# Side-chain substitutions in a minibinder against UTP--glucose-1-phosphate uridylyltransferase

The binder covers a largely helical surface of UTP--glucose-1-phosphate uridylyltransferase from the Microgenomates group, where leucines and aromatic residues lie among loops and scattered charged side chains. The 86-residue minibinder meets this surface mainly through helices 1 and 3.

Target sequence: MMVNKIKIGVIPAAGAGKRLGYLSGLLPKALFPLYDRPIIHHVVDQMQSIGVSDIYIVVNVFKEKIIEYFNLVELDIGAKLHFIEQKKLNGTAEAILLAEKYIDNSPFLVIYGDDCTVTSSLEEMVKKFFETGGVVMEGVVRERDKKILRHTCSVKLRANGKIYEIIEKPEDPPYMLRGCGIYLFRRDIFDYIRGTPIHPLRKEKEITYTINRLAKLGKAYGHRLKGHNININDYEELLKASNLVRALEGNFFEAYKSSPLVGIGL

Starting binder sequence: SKKRLRNGVLKFWYKVFKDILEAVERDLEEHQNKPKPNPEKEKKLKELIKLLKEILEDMEKNPDTFDPWKSFMDVFKMLAEITAGD

Predicted starting complex, target first:
């Protein structure tokens, strides 16, 4: 029990959200309301739900807004929040590296600050991670929409849960699984990220390259999350995600208020 | 407690909507100064400004009942419509 716990979380949240039109310079996707609170607040709640006690939020363009929000709601949050500035917008792999000096030899959880995942299986993912000995375990979801797969990724798992491959932004997606922004890492990950080449066009390190290299070494796993993940890029997707969260969580605040032990289940 | 949490969240959203209003007002002014302003886009920008001003007023007058989620979705829908018309 004590040995198989995740105490530290990292939230990459430095991005500008350039695909959001008028909002691109005003409000990050991570602060968009998802039903009753911002997406990143739901991420903090998910981390807390499995016992994460220290959360490192990596910020840049919207540093002041993100910090201000969490200062205003700090009484609702039990975990200790830490803010790290990512001075260059050079990708989420670099954001993860910035947390290295705060990570001891314990495994840690990464969830992207704009990840909209509604799942009841995060605790199961943690248990499986400690059973595997891998360097990374990525949460994956079934995805039938090929348009979404083309804009994200396509993942194949072996029978034992090891990642066979991840194809980033495939033109013709061969697999109906995709990664979401949820990862469990052992400390070894930092050396593998440092060894990852920078994408020649985007000029960023992509975590997908790191994971594929680990997959070839048999050190990368995927976990099929129960639930839903929605990649929010426009109004219709935000509306769908908000309705889904409301329908699946129902009276989350009411249940939490009257029965704290019940209010976390999805 | 929950009243304090709600007041903090309300204050945060007030600042967000005010920032959006200022950005849209600036965009309207820039649009009106174009050699050939699009009248339909101008109309939508003015409607969005009116909505944002009504939201800010509602937050000031009705803080206990204000719904930031609904207001944000209304604004985001109009922003999406303006962008689609471009």
């Amino acid at each position: 029990m004590m040995v198989n716990k995740i105490k530290i979380g990292v939230i990459p949240a430095a991005g500008a959200g350039k695909r959001l039109g008028y909002l691109s310079g005003l409000l990050p996707k991570a602060l968009f309301p998802l039903y009753d609170r911002p997406i990143i607040h739901h991420v903090v709640d998910q981390m807390q739900s499995i016992g994460v006690s220290d959360i490192y939020i990596v910020v840049n363009v919207f540093k002041e807004k993100i910090i201000e929000y969490f200062n205003l709601v700090e009484l609702d949050i039990g975990a200790k929040l830490h803010f790290i500035e990512q001075k260059k917008l050079n990708g989420t792999a670099e954001a993860i590296l910035l947390a290295e000096k705060y990570i001891d030899n314990s495994p840690f959880l990464v969830i992207y600050g704009d990840d909209c995942t509604v799942t009841s299986s995060l605790e199961e993912m943690v248990k499986k991670f400690f059973e595997t000995g891998g360097v990374v375990m990525e949460g994956v979801v079934r995805e039938r929409d090929k348009k979404i797969l083309r804009h994200t990724c396509s993942v194949k798992l072996r029978a034992n849960g090891k990642i066979y491959e991840i194809i980033e932004k495939p033109e013709d997606p061969p697999y109906m699984l995709r990664g979401c922004g949820i990862y469990l890492f052992r400390r070894d990950i930092f050396d593998y990220i440092r060894g990852t080449p920078i994408h020649p066009l985007r000029k960023e390190k992509e975590i997908t390259y790191t994971i594929n290299r680990l997959a070839k070494l048999g050190k990368a796993y995927g976990h099929r999350l129960k639930g839903h993940n929605i990649n929010i890029n426009d109004y219709e997707e935000l509306l769908k995600a908000s309705n889904l969260v409301r329908a699946l969580e129902g009276n989350f605040f009411e249940a939490y208020k009257s029965s704290p032990l019940v209010g976390i289940g999805l | 407690s929950k009243k304090r949490l709600r007041n903090g969240v309300l204050k945060f959203w007030y600042k967000v909507f005010k920032d959006i209003l200022e950005a849209v007002e600036r965009d309207l002014e820039e649009h009106q100064n174009k050699p050939k302003p699009n009248p339909e886009k101008e109309k939508k920008l003015k409607e969005l400004i009116k909505l944002l001003k009504e939201i800010l007023e509602d937050m000031e007058k009705n803080p206990d009942t204000f719904d930031p989620w609904k207001s944000f979705m209304d604004v985001f829908k109009m922003l999406a419509e303006i962008t689609a018309g471009d």

All structures and effects come from comparing computed models of the complex, and none is measured. Each variant is ranked against the template, the best design up to that point, beginning with the starting binder.

## 1. Phenylalanine 76 to leucine

Changing phenylalanine 76 to leucine in the template is predicted to be unfavorable to binding. From helix 3, the phenylalanine ring rests against target Leu23, Phe32, Asp234, Tyr235 and Leu238, whereas leucine reaches only Leu238. The smaller side chain probably leaves this mostly hydrophobic pocket underfilled, and the template keeps Phe76.

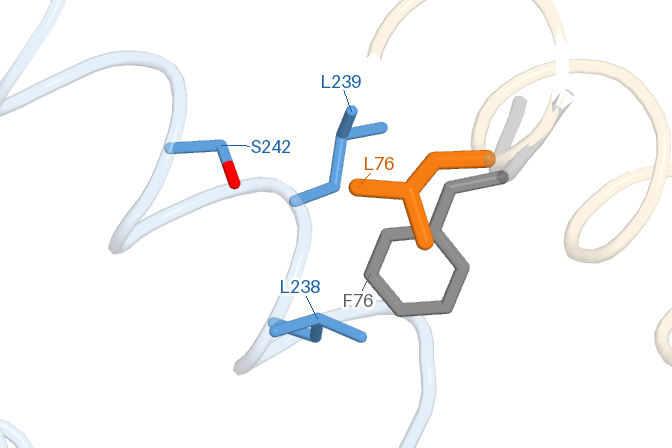
Phenylalanine 76 (gray, overlaid on the new pose) to leucine (orange), with target Leu238, Leu239 and Ser242 in blue. Dashes in these pictures mark polar contacts in a single prediction; the description keeps to bonds found in a majority of the models.

## 2. Isoleucine 20 to valine

The isoleucine 20 to valine variant is expected to keep its affinity. In helix 1, isoleucine touches target Leu23 and Leu26, while valine retains only Leu26. This leucine patch appears to tolerate a slightly shorter hydrophobic partner. The template is unchanged.

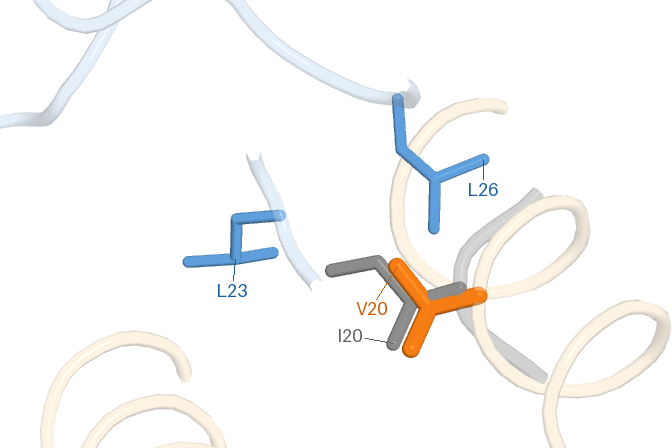
Isoleucine 20 to valine, beside target Leu23 and Leu26.

## 3. Tryptophan 69 to glutamine

Following substitution of tryptophan 69 to glutamine, the target is predicted to be bound better than by the template. At this helix 3 position, both residues contact target Pro33, Tyr35 and Ser242 and hydrogen bond to Ser242. Glutamine adds a hydrogen bond to the Tyr35 backbone, and its slimmer, flexible chain may fit this partly polar site more easily than the bulky indole.

Farther away, the backbone of binder Ser1 gains a hydrogen bond to target Asp76, binder Arg4 bonds to the target Leu75 backbone, and binder Val9 meets target Tyr69. This variant becomes the template.

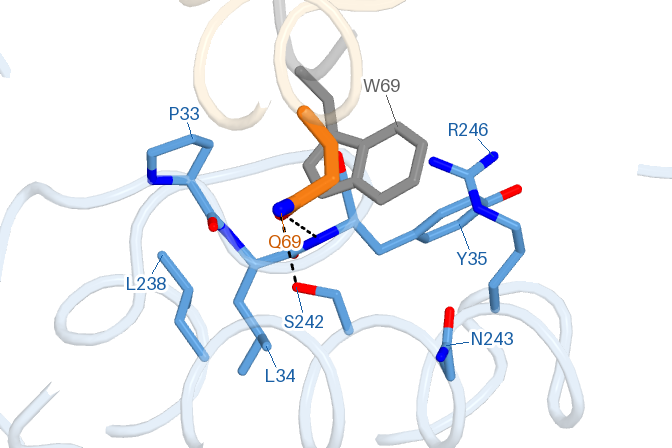
Tryptophan 69 to glutamine, among target Pro33, Tyr35, Ser242 and Arg246.

## 4. Lysine 77 to glycine

In the lysine 77 to glycine variant, modelled recognition of the target is about equal to that of the template. Lysine lies against target Tyr235, which glycine only grazes, so this helix 3 contact seems to contribute little. The template keeps Lys77.

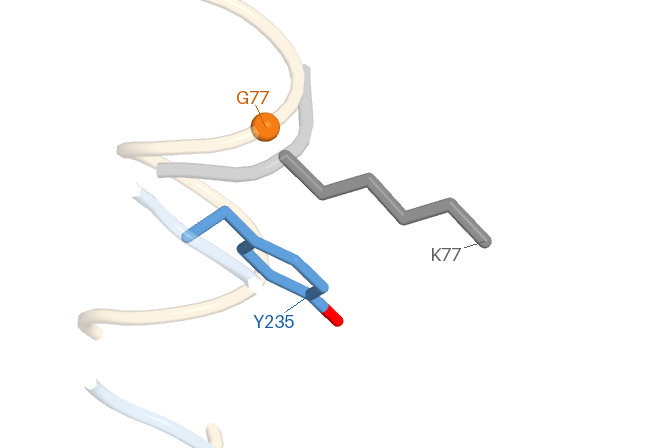
Lysine 77 to glycine, next to target Tyr235.

## 5. Glutamine 69 to glutamate and lysine 77 to glycine

Once glutamine 69 to glutamate and lysine 77 to glycine are introduced, the binder is expected to bind much as before. Glutamate preserves the hydrogen bonds to target Tyr35 and Ser242, touches Leu34 and forms a salt bridge with Arg246. Glycine again gives up most contact with target Tyr235. The added charge pair brings no net advantage in this combination, and neither substitution is retained.

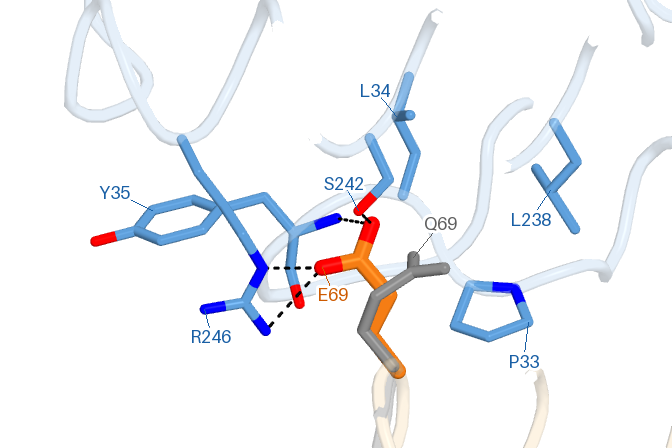
Glutamine 69 to glutamate, with target Leu34, Tyr35, Ser242 and Arg246.

## 6. Aspartate 67 to tryptophan and glutamine 69 to valine

Together, aspartate 67 to tryptophan and glutamine 69 to valine are computed to be unfavorable to binding. Binder loop residue 67 trades a salt bridge with target Arg246 for packing against Tyr35. Valine still touches target Pro33 and Tyr35, but its side chain cannot hydrogen bond and no longer reaches Ser242. Either substitution could be responsible, and both are set aside.

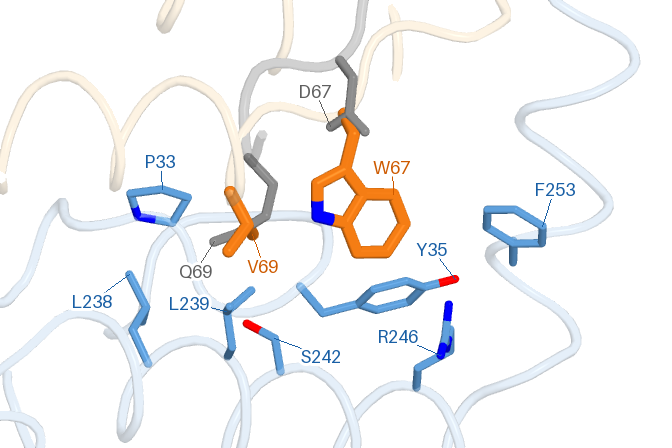
Aspartate 67 to tryptophan and glutamine 69 to valine, near target Pro33, Tyr35, Ser242 and Arg246.

## 7. Lysine 70 to tyrosine

The lysine 70 to tyrosine variant keeps its predicted affinity. This helix 3 lysine has no stable partner on the target, and tyrosine merely brushes target Leu239, suggesting a peripheral position. Other contacts shift, including loss of the bond from binder Gln69 to the target Tyr35 backbone, without apparent net effect. The template stands.

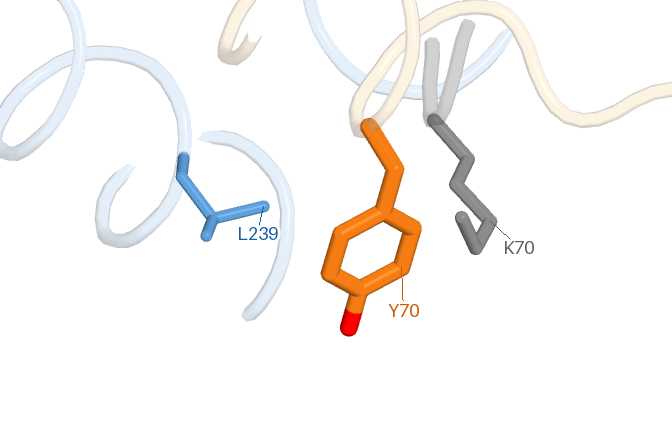
Lysine 70 to tyrosine, near target Leu239.

## 8. Glutamine 69 to leucine

Following substitution of glutamine 69 to leucine, the target is expected to be bound about as well as by the template. Leucine sits against target Pro33, Leu238 and Ser242 without glutamine's hydrogen bonds, and binder Asp67 loses its salt bridge to target Arg246. Nonpolar packing may compensate, which suggests that glutamine's advantage over tryptophan owes more to fit than to polarity. The template keeps Gln69.

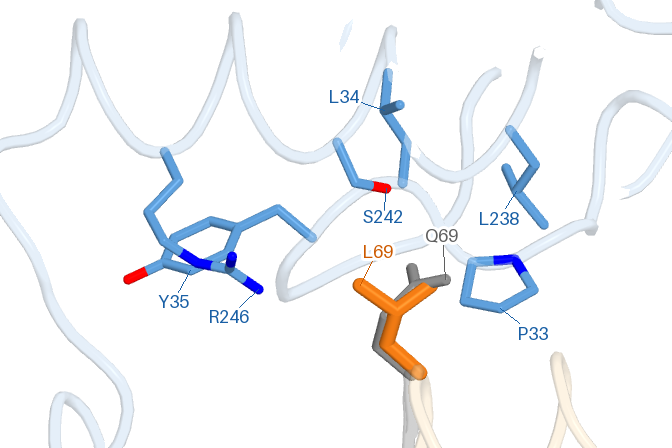
Glutamine 69 to leucine, among target Pro33, Tyr35, Leu238 and Ser242.

## 9. Glutamine 69 to asparagine and leucine 79 to proline

With glutamine 69 to asparagine and leucine 79 to proline, predicted recognition roughly matches that of the template. Asparagine maintains the hydrogen bonds to target Tyr35 and Ser242 with less packing, while proline loses leucine's contacts with target Tyr22 and Leu23. Proline also tends to disrupt helices, and the contacts do not explain why helix 3 tolerates it. Neither substitution is carried forward.

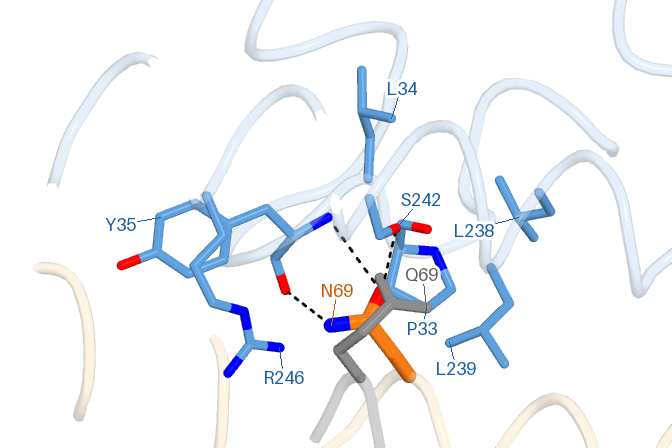
Glutamine 69 to asparagine, with target Pro33, Tyr35 and Ser242.

## 10. Aspartate 27 to methionine and phenylalanine 76 to tyrosine

Once aspartate 27 to methionine and phenylalanine 76 to tyrosine are in place, the binder is predicted to hold the target much as before. In helix 1, methionine stays against target Tyr22 but lacks aspartate's hydrogen bond. The new tyrosine keeps contact with target Leu20, Leu23 and Tyr235, loses Asp234 and Leu238, and hydrogen bonds to the Tyr235 backbone. Its ring plausibly fills the pocket much as phenylalanine does. The template is unchanged.

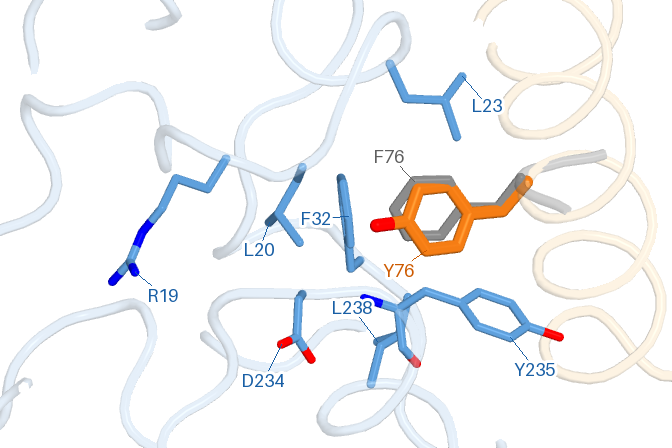
Phenylalanine 76 to tyrosine, among target Leu20, Leu23, Tyr235 and Leu238.

## 11. Aspartate 27 to methionine and alanine 80 to leucine

Placed together in the template, aspartate 27 to methionine and alanine 80 to leucine are predicted to favor binding. Methionine again lies against target Tyr22 without a hydrogen bond. In helix 3, alanine makes no lasting contact, whereas leucine reaches target Tyr235. Covering more of that ring is a plausible source of the gain, although neither substitution is examined alone. Both join Gln69 in the new template.

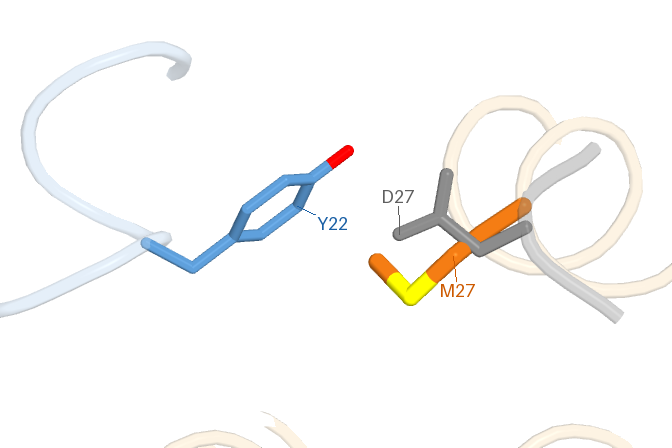
Aspartate 27 to methionine, beside target Tyr22.

## 12. Phenylalanine 76 to valine

The phenylalanine 76 to valine variant is computed to lose affinity. In the current template, the ring contacts target Leu20, Leu23, Phe32, Tyr235 and Leu238, of which valine retains only Tyr235. As with leucine, a smaller aliphatic side chain seems unable to span the pocket. The template keeps Phe76.

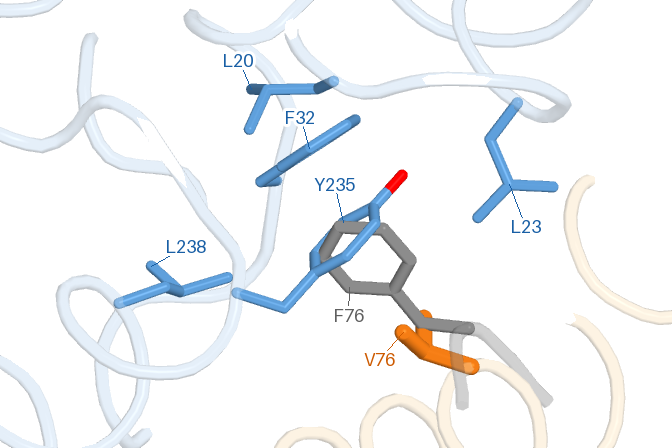
Phenylalanine 76 to valine, among target Leu20, Leu23, Phe32, Tyr235 and Leu238.

## 13. Glycine 8 to alanine and proline 35 to glutamate

Following glycine 8 to alanine and proline 35 to glutamate, the target is expected to be bound about as well as by the template. Alanine's methyl group in helix 1 settles against target Leu72 and Val73, which glycine scarcely reaches. Binder loop residue 35 has no persistent target contact in either form. The added packing appears too small to matter, and the template stands.

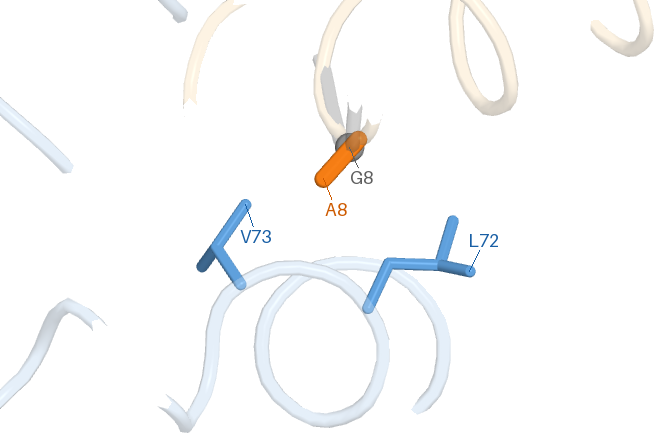
Glycine 8 to alanine, next to target Leu72 and Val73.

## 14. Valine 9 to isoleucine and glycine 85 to leucine

With valine 9 to isoleucine and glycine 85 to leucine, modelled recognition is on a par with that of the template. Isoleucine preserves valine's helix 1 contact with target Tyr69, as suits a conservative substitution. Binder residue 85, in the terminal loop, remains unengaged, although its neighbor Asp86 gains a hydrogen bond to target Tyr22. Neither substitution is retained.

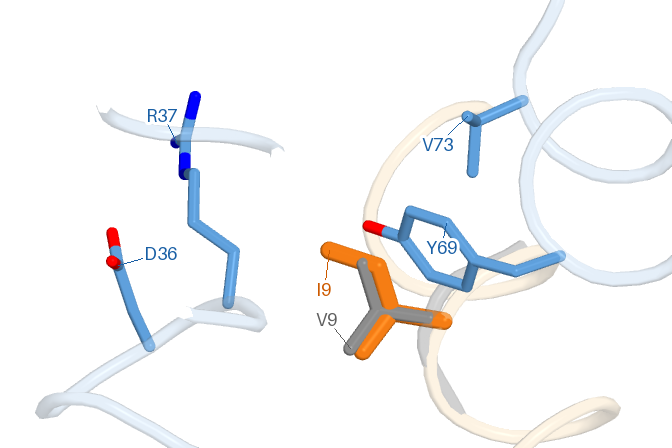
Valine 9 to isoleucine, near target Asp36, Arg37, Tyr69 and Val73.

## 15. Serine 1 to lysine and valine 9 to tryptophan

Once serine 1 to lysine and valine 9 to tryptophan are introduced, the binder is predicted to bind more loosely. Its first residue only skims target Asp76 in either form. Tryptophan keeps target Tyr69 and extends to Asp36, Arg37 and Pro38. However, binder Arg4 loses its polar links to target Leu75 and Asp76, and binder Gln69 loses its bond to the target Tyr35 backbone. The large ring may displace the binder, but its effect is not isolated. The template is unchanged.

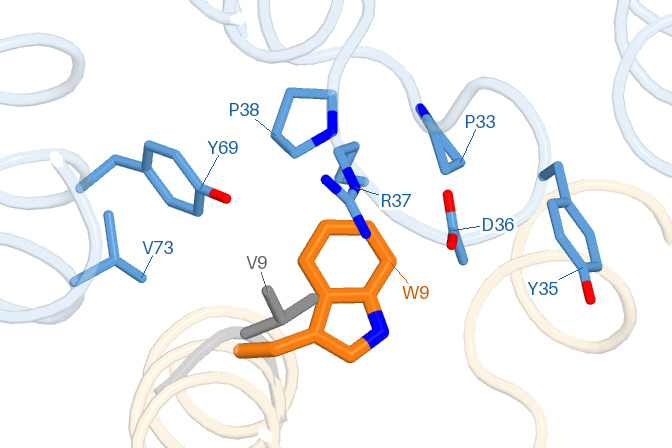
Valine 9 to tryptophan, among target Asp36, Arg37, Pro38 and Tyr69.

## Final design and interface preferences

The best design carries tryptophan 69 to glutamine, aspartate 27 to methionine and alanine 80 to leucine. Its predicted binding is far better than that of the starting binder, and its interface is modelled with confidence.

Final binder sequence: SKKRLRNGVLKFWYKVFKDILEAVERMLEEHQNKPKPNPEKEKKLKELIKLLKEILEDMEKNPDTFDPQKSFMDVFKMLLEITAGD

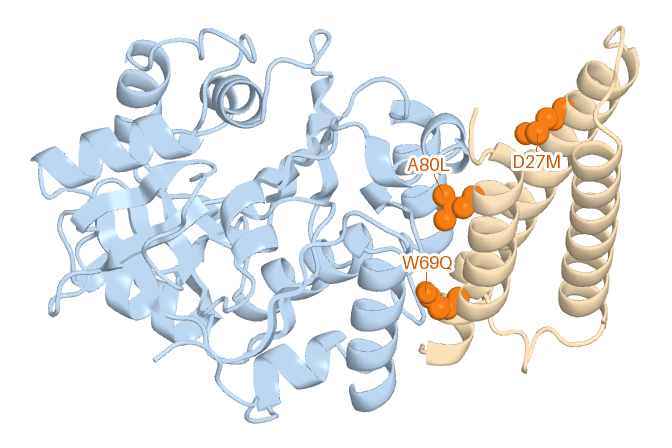
The final complex, with the target pale blue, the binder pale orange, and binder Met27, Gln69 and Leu80 as orange spheres.

The predictions favor a hydrophobic face on helices 1 and 3. Binder Phe12, Trp13, Val16 and Phe72 gather around target Leu27, and binder Met73 covers target Tyr235, Leu238 and Leu239. Binder Arg4, Asp19 and Asp67 pair with target Asp76, Lys65 and Arg246, respectively. None of these positions is varied alone, so their importance is inferred from contacts.

Among the varied binder positions, the predictions favor an aromatic ring at 76, a medium-sized side chain such as glutamine or leucine at 69, and Met27 together with Leu80 against target Tyr22 and Tyr235. Binder positions 20, 70 and 77 tolerate the substitutions examined. The predictions argue against smaller aliphatic residues at 76, tryptophan at 69, and the combinations of Trp67 with Val69 and Lys1 with Trp9.